Side-chain choices for a minibinder against a Roadblock/LC7 protein

The chemical problem at this site is that greasy and charged groups sit close together. The target, a Roadblock/LC7 domain-containing protein from Nitrososphaerota, presents helices bearing valine and leucine among serines, acids and lysines, with more acids on the adjoining loops. A binder has to cover the nonpolar surface while compensating any polar groups it takes away from water.

The target sequence is: MEDYKSFLEVLMVSNKNIRFSAICSLDGELLFQKRREDVKELFSLEETKKQLNQTIESWKTRAEIKDKIGNPLYSVTSYEKIKRMTISIDSEHLLFISMDNKNDEVEMLKKIDMKNISALLDIGLTTS

The starting binder, 81 residues long, is: SLERIDTLNDQLEGYEIMLAALKAMIAAARKKFEDTPPGDKDYNANLREFRIFQRIHARALRFYRETQVELAEEEAEYAAQ

A model of the two together, with the target as the first chain:
Amino acid sequence: MEDYKSFLEVLMVSNKNIRFSAICSLDGELLFQKRREDVKELFSLEETKKQLNQTIESWKTRAEIKDKIGNPLYSVTSYEKIKRMTISIDSEHLLFISMDNKNDEVEMLKKIDMKNISALLDIGLTTS
Amino acid sequence: SLERIDTLNDQLEGYEIMLAALKAMIAAARKKFEDTPPGDKDYNANLREFRIFQRIHARALRFYRETQVELAEEEAEYAAQ
């Protein structure tokens, strides 16, 4: 758990286009978060909780067909101003990332090794 | 394939950026802990922060080296065609 907070700090320093990152449980709890200091817009606590709940419900819906096509690994939702990425950390936790939606940021996303990000967090989820 | 080679090179660049950030964060965390006297209320927290960044760095370095090996293998396969 302590590694999660420190990893979010590393993530935010490493990727300047990230506006916000968080680790949440599938129960809807926001466990850790980091926000870029110069971000102009702030979501209220209620808005953040609503967004987390929507993200988690979508994730659970995708997981319903896991017997046919496997567990969901990550998703990207692109809005006019931001991109959001949700990444499975383990069976009970998600990594949530919000970043600016600009042309140059697509190239930054290519540099993220999604398949290994859960192991970087050292949360004990990958025994296989 | 050339597309997979490009993907691996992009991932290596990402790891290089992350490792550089970790090196700076480890140096800062080391100094902060070394400046913290025993008995200070933050002593254990500062030590833990320093150790956590070291662990994250070790994992990132391992994946960086694994990606380097994978790239070398892919390049060798492409050159042999």

The binder meets the target with its first two helices. Each mutant is compared with the parent, meaning the best design up to that point. All structures and effects here come from comparing computer predictions of the complex, and none is measured.

With Met25His, the predicted grip on the target is far looser than before. The parent's Met25, on helix 1, lies against target Glu9, Val10 and Val13, whereas the mutant cannot be placed reliably. A rigid, polar imidazole is probably a poor cover for two valines.

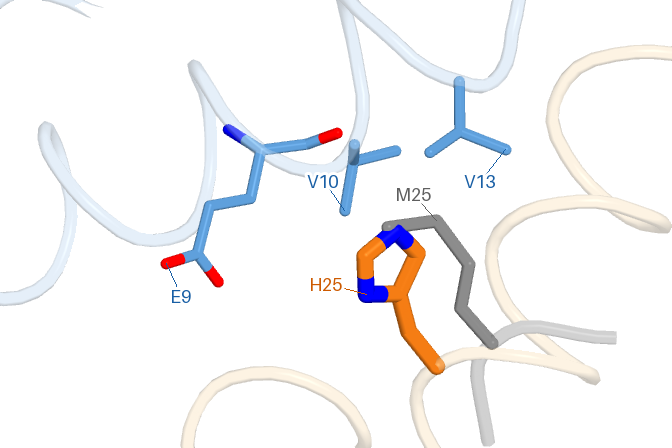
Met25His beside target Glu9, Val10 and Val13, with the old side chain gray, the new one orange and target residues blue. In every panel, a dashed line is a polar contact in that particular model; a bond that most other predictions lack is treated as absent in the text.

The Asp10Glu mutant, set against the parent, is predicted to be a weaker binder. Asp10 on helix 1 rests against target Lys110, and with glutamate the binding arrangement is uncertain. Since the charge is unchanged, the extra length or flexibility may be the trouble.

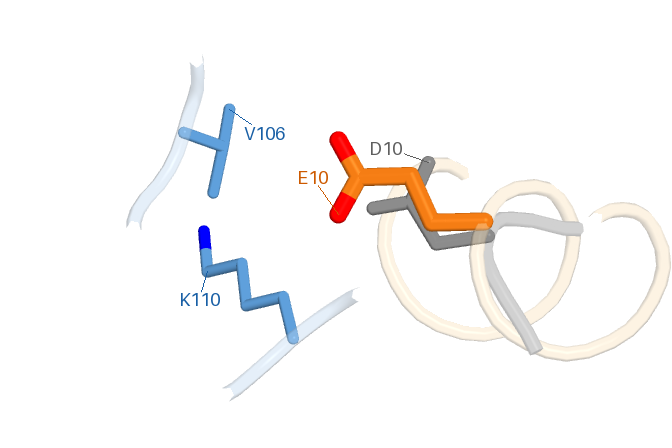
Asp10Glu with target Val106 and Lys110.

Tyr15Asn is expected to bind less tightly than the parent. Tyr15 reaches from helix 1 to hydrogen-bond with target Asp113 and Asn116, and also leans on Asp113. The mutant has no dependable pose. Asparagine can make hydrogen bonds too, but is probably too short to reach the same partners.

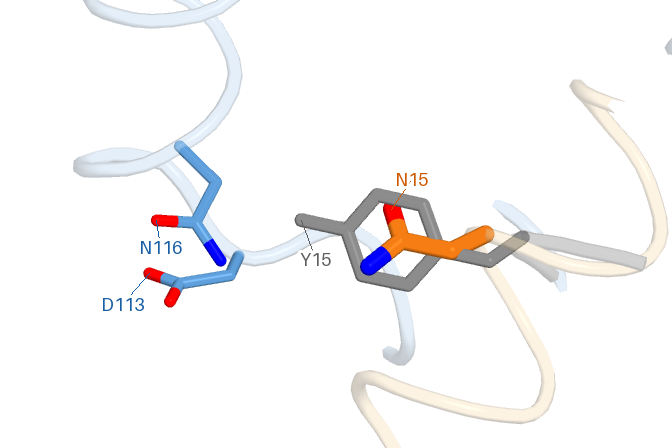
Tyr15Asn with target Asp113 and Asn116.

The next edit is Phe63Glu, and the result is a steep decline in computed binding. On helix 2, the Phe63 ring covers target Asn116, Ala119 and Leu120. No convincing complex emerges with glutamate, which would presumably have to shed water against a surface offering no countercharge.

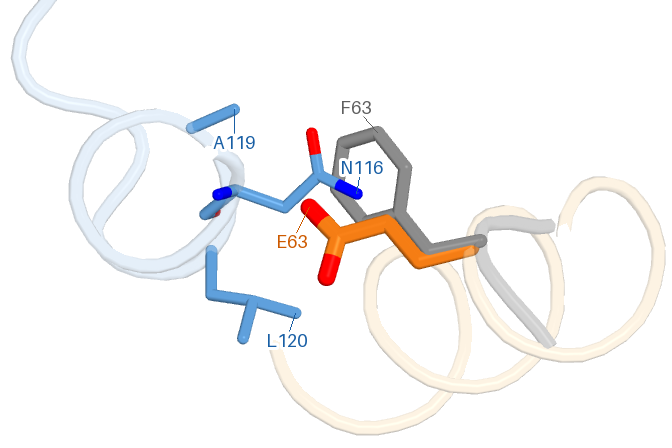
Phe63Glu overlaid on the parent's pose, with target Asn116, Ala119 and Leu120.

The effect of Ile52His is greatly reduced predicted engagement of the target. Ile52 on helix 2 touches target Glu2 and Asp3, near the amino terminus. Histidine might seem a reasonable partner for acids, but it leaves the docking uncertain, perhaps because its ring is too bulky here.

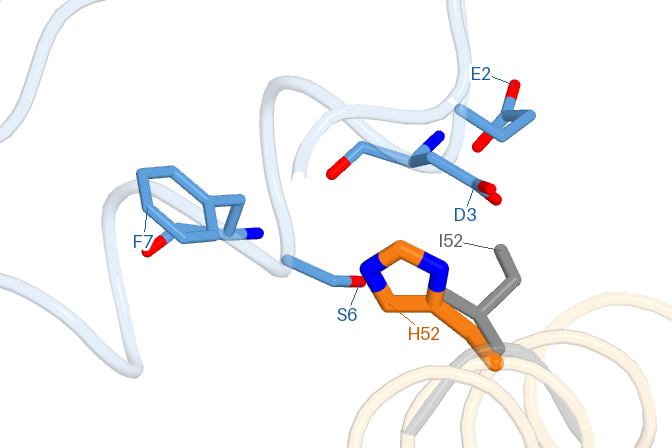
Ile52His overlaid on the parent's pose, with target Glu2, Asp3, Ser6 and Phe7.

Phe53Ile has a much looser modelled hold than the parent. Phe53, on helix 2, sits against target Ser6 and Val10, and the mutant's contacts cannot be assigned. Both residues are hydrophobic, so the reach and flat face of the ring are likely what matter.

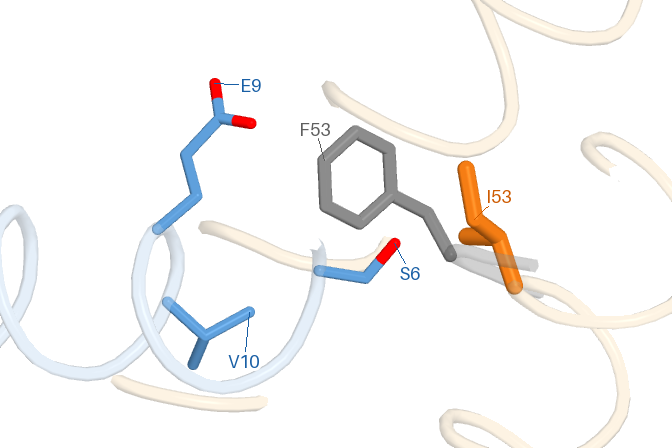
Phe53Ile with target Ser6, Glu9 and Val10.

Compared with the parent, Gly14Glu is a far weaker binder in the prediction. Gly14 on helix 1 only grazes target Lys111. An acid near lysine sounds attractive, yet the mutant finds no settled placement. The absence of a side chain may be what lets the helix approach so closely.

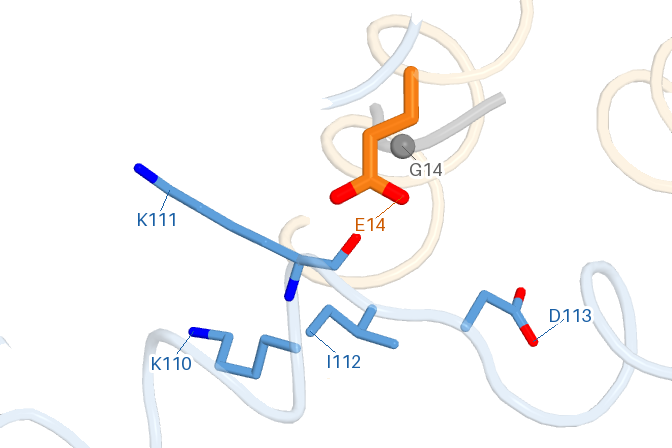
Gly14Glu with target Lys110, Lys111, Ile112 and Asp113.

Ile52Ser is predicted to bind more tightly than the parent. Where isoleucine merely touches target Glu2 and Asp3, serine hydrogen-bonds to Asp3, Ser6 and the backbone of Glu2. Along helix 2, Phe53 also gains contact with target Glu9, and Ile56 with target Asp3. A small hydroxyl seems to satisfy this polar corner while letting the helix settle in, as the larger histidine presumably cannot. This mutant becomes the parent.

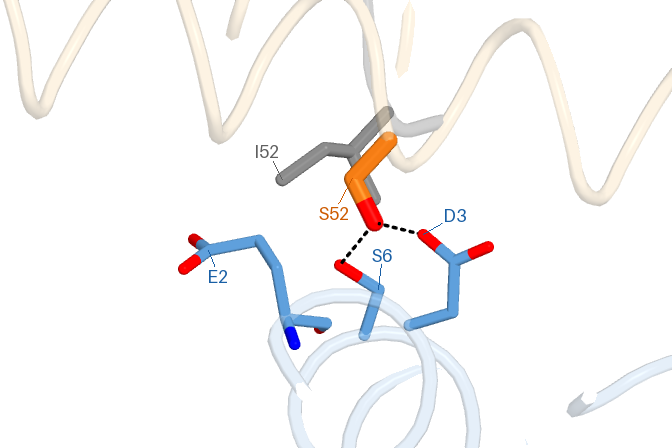
Ile52Ser with target Glu2, Asp3 and Ser6.

Making Phe63Asp in the new parent brings a sharp fall in predicted binding. The edit removes the ring lying over target Asn116, Ala119 and Leu120, and no trustworthy pose remains. Both acids fare badly at this position, which suggests that the issue is trading a broad nonpolar face for a charge, whatever its reach.

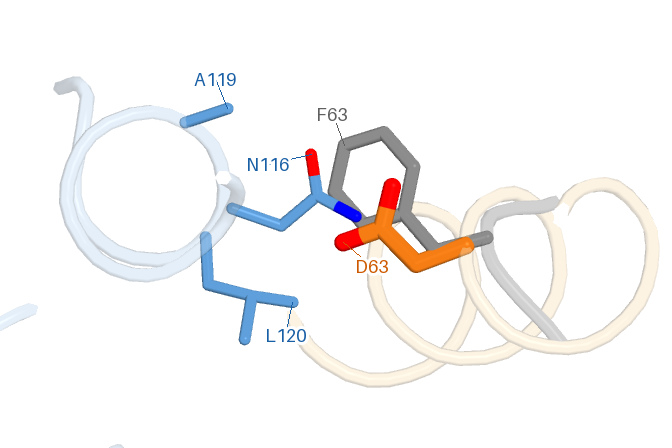
Phe63Asp overlaid on the parent's pose, with target Asn116, Ala119 and Leu120.

Met18Val leaves computed target engagement far below the parent's. Met18 extends from helix 1 to target Leu120, while the valine mutant has no clear binding mode. Valine is shorter and branches next to the backbone, so it probably cannot span the gap, and it is also less comfortable in a helix.

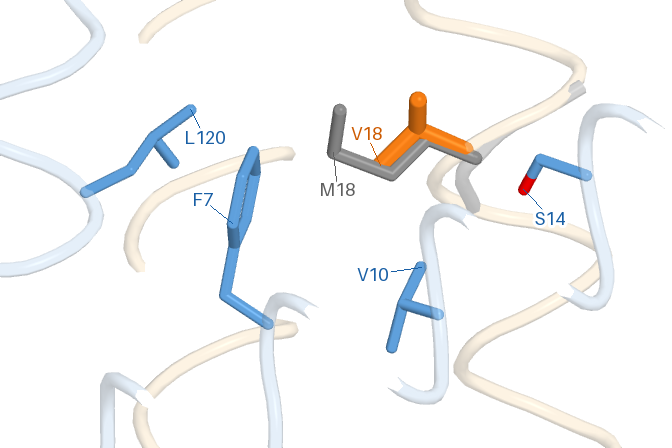
Met18Val overlaid on the parent's pose, with target Phe7, Val10, Ser14 and Leu120.

With Arg55Ile, the expected grip is much looser than before. Arg55 on helix 2 forms a salt bridge to target Asp3, a loop residue. The mutant's position on the target is unresolved, but isoleucine cannot pair with a carboxylate, which likely accounts for the loss.

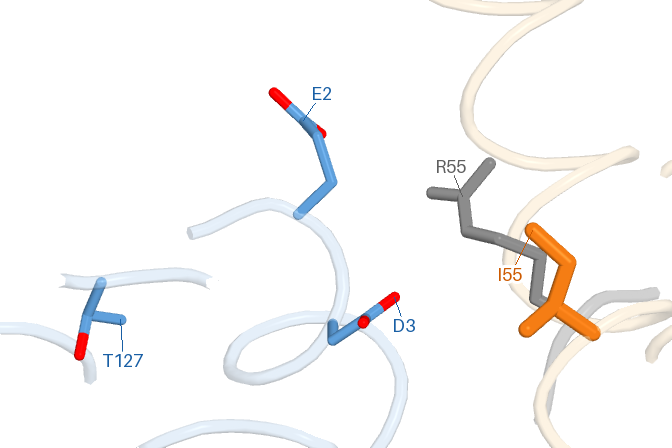
Arg55Ile with target Glu2, Asp3 and Thr127.

Glu13Ser, next to the parent, is modelled as a much weaker binder. Glu13 on helix 1 both lies along target Lys111 and makes a salt bridge with it. Serine gives no reliable complex, plausibly because it has neither the charge nor the length for those jobs.

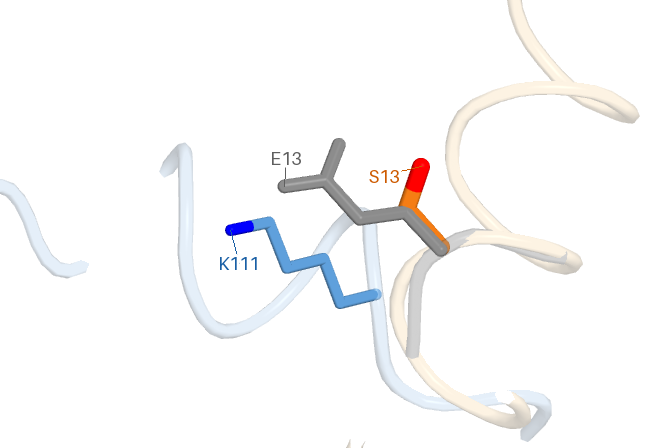
Glu13Ser overlaid on the parent's pose, with target Lys111.

Gln11Asn binds less tightly than the parent, according to the prediction. Gln11 on helix 1 presses against target Asp113, whereas asparagine only brushes Asp113 and Lys110. Binder Met18 picks up a contact with target Val10, but that apparently does not make up for pulling the amide back by one carbon.

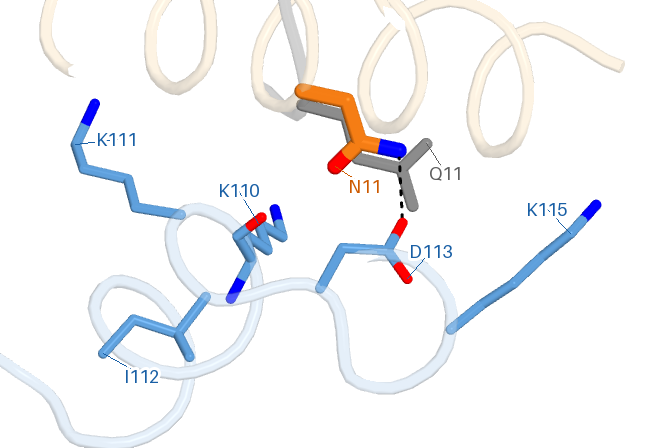
Gln11Asn with target Lys110, Lys111, Ile112, Asp113 and Lys115.

The edit Arg59Glu produces a large decline in modelled binding. From helix 2, Arg59 makes a salt bridge with target Asp3, rests on Leu120 and hydrogen-bonds to that leucine's backbone. The mutant cannot be docked with confidence. Glutamate cannot donate that hydrogen bond and would probably repel Asp3 as well.

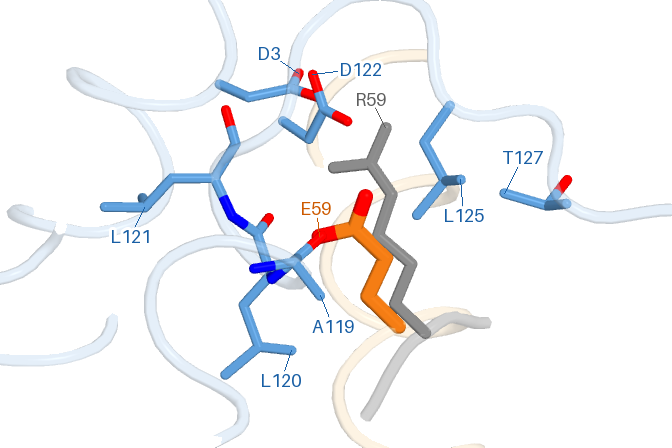
Arg59Glu overlaid on the parent's pose, with target residues including Asp3, Leu120 and Asp122.

Met25Leu improves predicted engagement relative to the parent. Leucine keeps methionine's contacts with target Val10 and Val13, though not the one with Glu9, and binder Ala21 now meets target Ser14. Unlike histidine, leucine is wholly nonpolar, and it may fit the valines with less flexibility to lose than methionine. Leu25 is carried forward with Ser52.

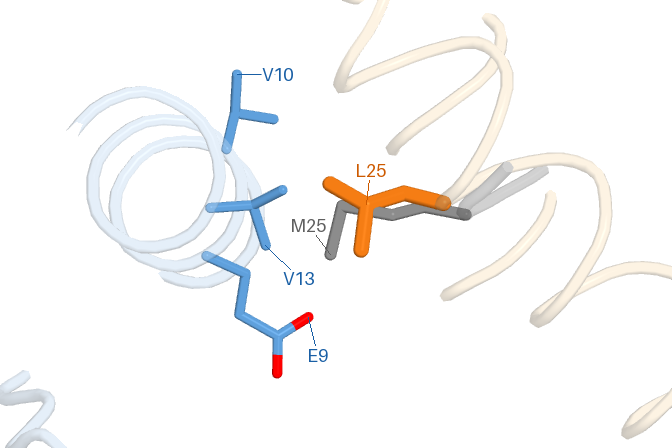
Met25Leu with target Glu9, Val10 and Val13.

Leu22Ala gives a tighter computed grip than before. Leu22 on helix 1 sits against target Val10, which alanine hardly reaches, so the contacts do not explain the gain. Relief of crowding near binder Leu25 is one possibility. Ala22 joins the parent.

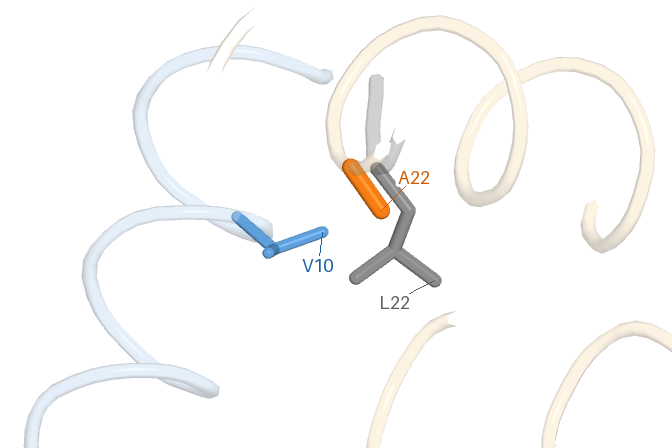
Leu22Ala with target Val10.

Set against this parent, Leu25Val is predicted to be a far weaker binder. Leu25 by now touches target Glu9 as well as Val10 and Val13, while valine reaches only the latter two, and the binder shifts on the target. Binder Arg59 and Phe63 gain contact with target Ile123, but binder Asp10 leaves target Lys110, and binder Tyr15 loses both its hydrogen bond and its packing with target Asp113. Shortening one side chain seems to reseat the binder at the expense of distant contacts.

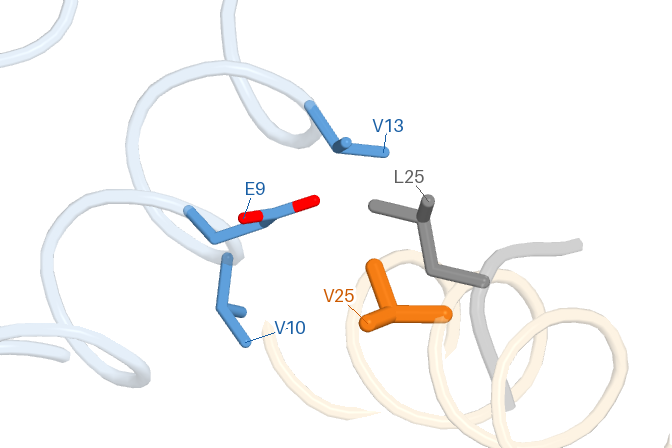
Leu25Val with target Glu9, Val10 and Val13.

Ser52Leu is expected to bind much less tightly than the parent. The hydrogen bonds from Ser52 to target Asp3 and Ser6 give way to simple contact with Glu2. Taken with isoleucine and histidine, this suggests that the position suits a side chain that is both small and polar.

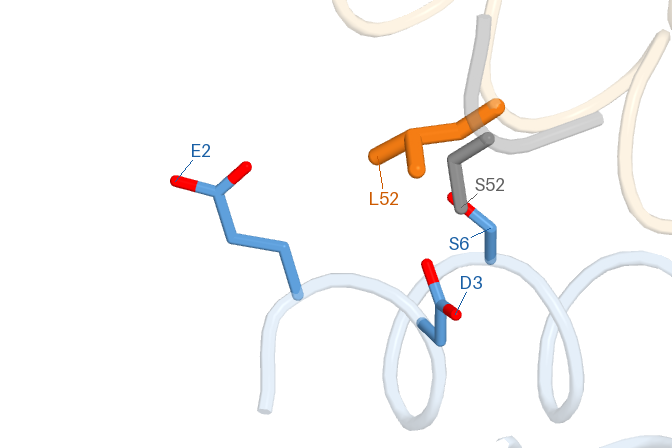
Ser52Leu with target Glu2, Asp3 and Ser6.

The best design overall is Leu22Ala + Met25Leu + Ile52Ser. It is predicted to bind far better than the starting binder, and its interface is modelled with confidence.

Its sequence is: SLERIDTLNDQLEGYEIMLAAAKALIAAARKKFEDTPPGDKDYNANLREFRSFQRIHARALRFYRETQVELAEEEAEYAAQ

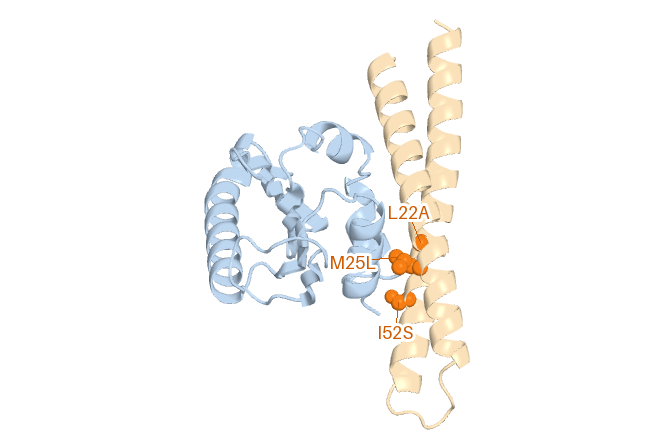
The whole final complex, with the target pale blue, the binder pale orange and the side chains of Leu22Ala + Met25Leu + Ile52Ser as orange spheres.

What the predictions favor against this target is, first, nonpolar side chains of the appropriate shape over its helices. Binder position 25 does best with leucine on target Val10 and Val13, ahead of methionine, while histidine and valine do poorly. Position 18 favors the reach of methionine toward target Leu120. Phenylalanine is preferred at 53, over target Ser6, Glu9 and Val10, and at 63, over target Asn116, Ala119 and Leu120. Hydrophobicity alone appears insufficient, since the smaller beta-branched replacements at 18, 25 and 53 all cost a great deal of predicted binding.

Around that core, the predictions favor closely matched polar partners. Target Asp3 is a focal point, taking salt bridges from binder Arg55 and Arg59 and a hydrogen bond from binder Ser52, which also bonds to target Ser6. On helix 1, Glu13 pairs with target Lys111, Tyr15 bonds to target Asp113 and Asn116, and Gln11 and Asp10 rest on target Asp113 and Lys110 respectively. At those last two binder positions, even a one-carbon change in length is unfavorable.

Some binder positions do better small, namely glycine at 14, alanine at 22 and serine at 52. The things to avoid, as far as these predictions go, are added bulk at those positions, acids at 59 or 63, loss of the charged side chains at 13 and 55, and shortening of the residues that reach across to the target's nonpolar patch from 18, 25 and 53.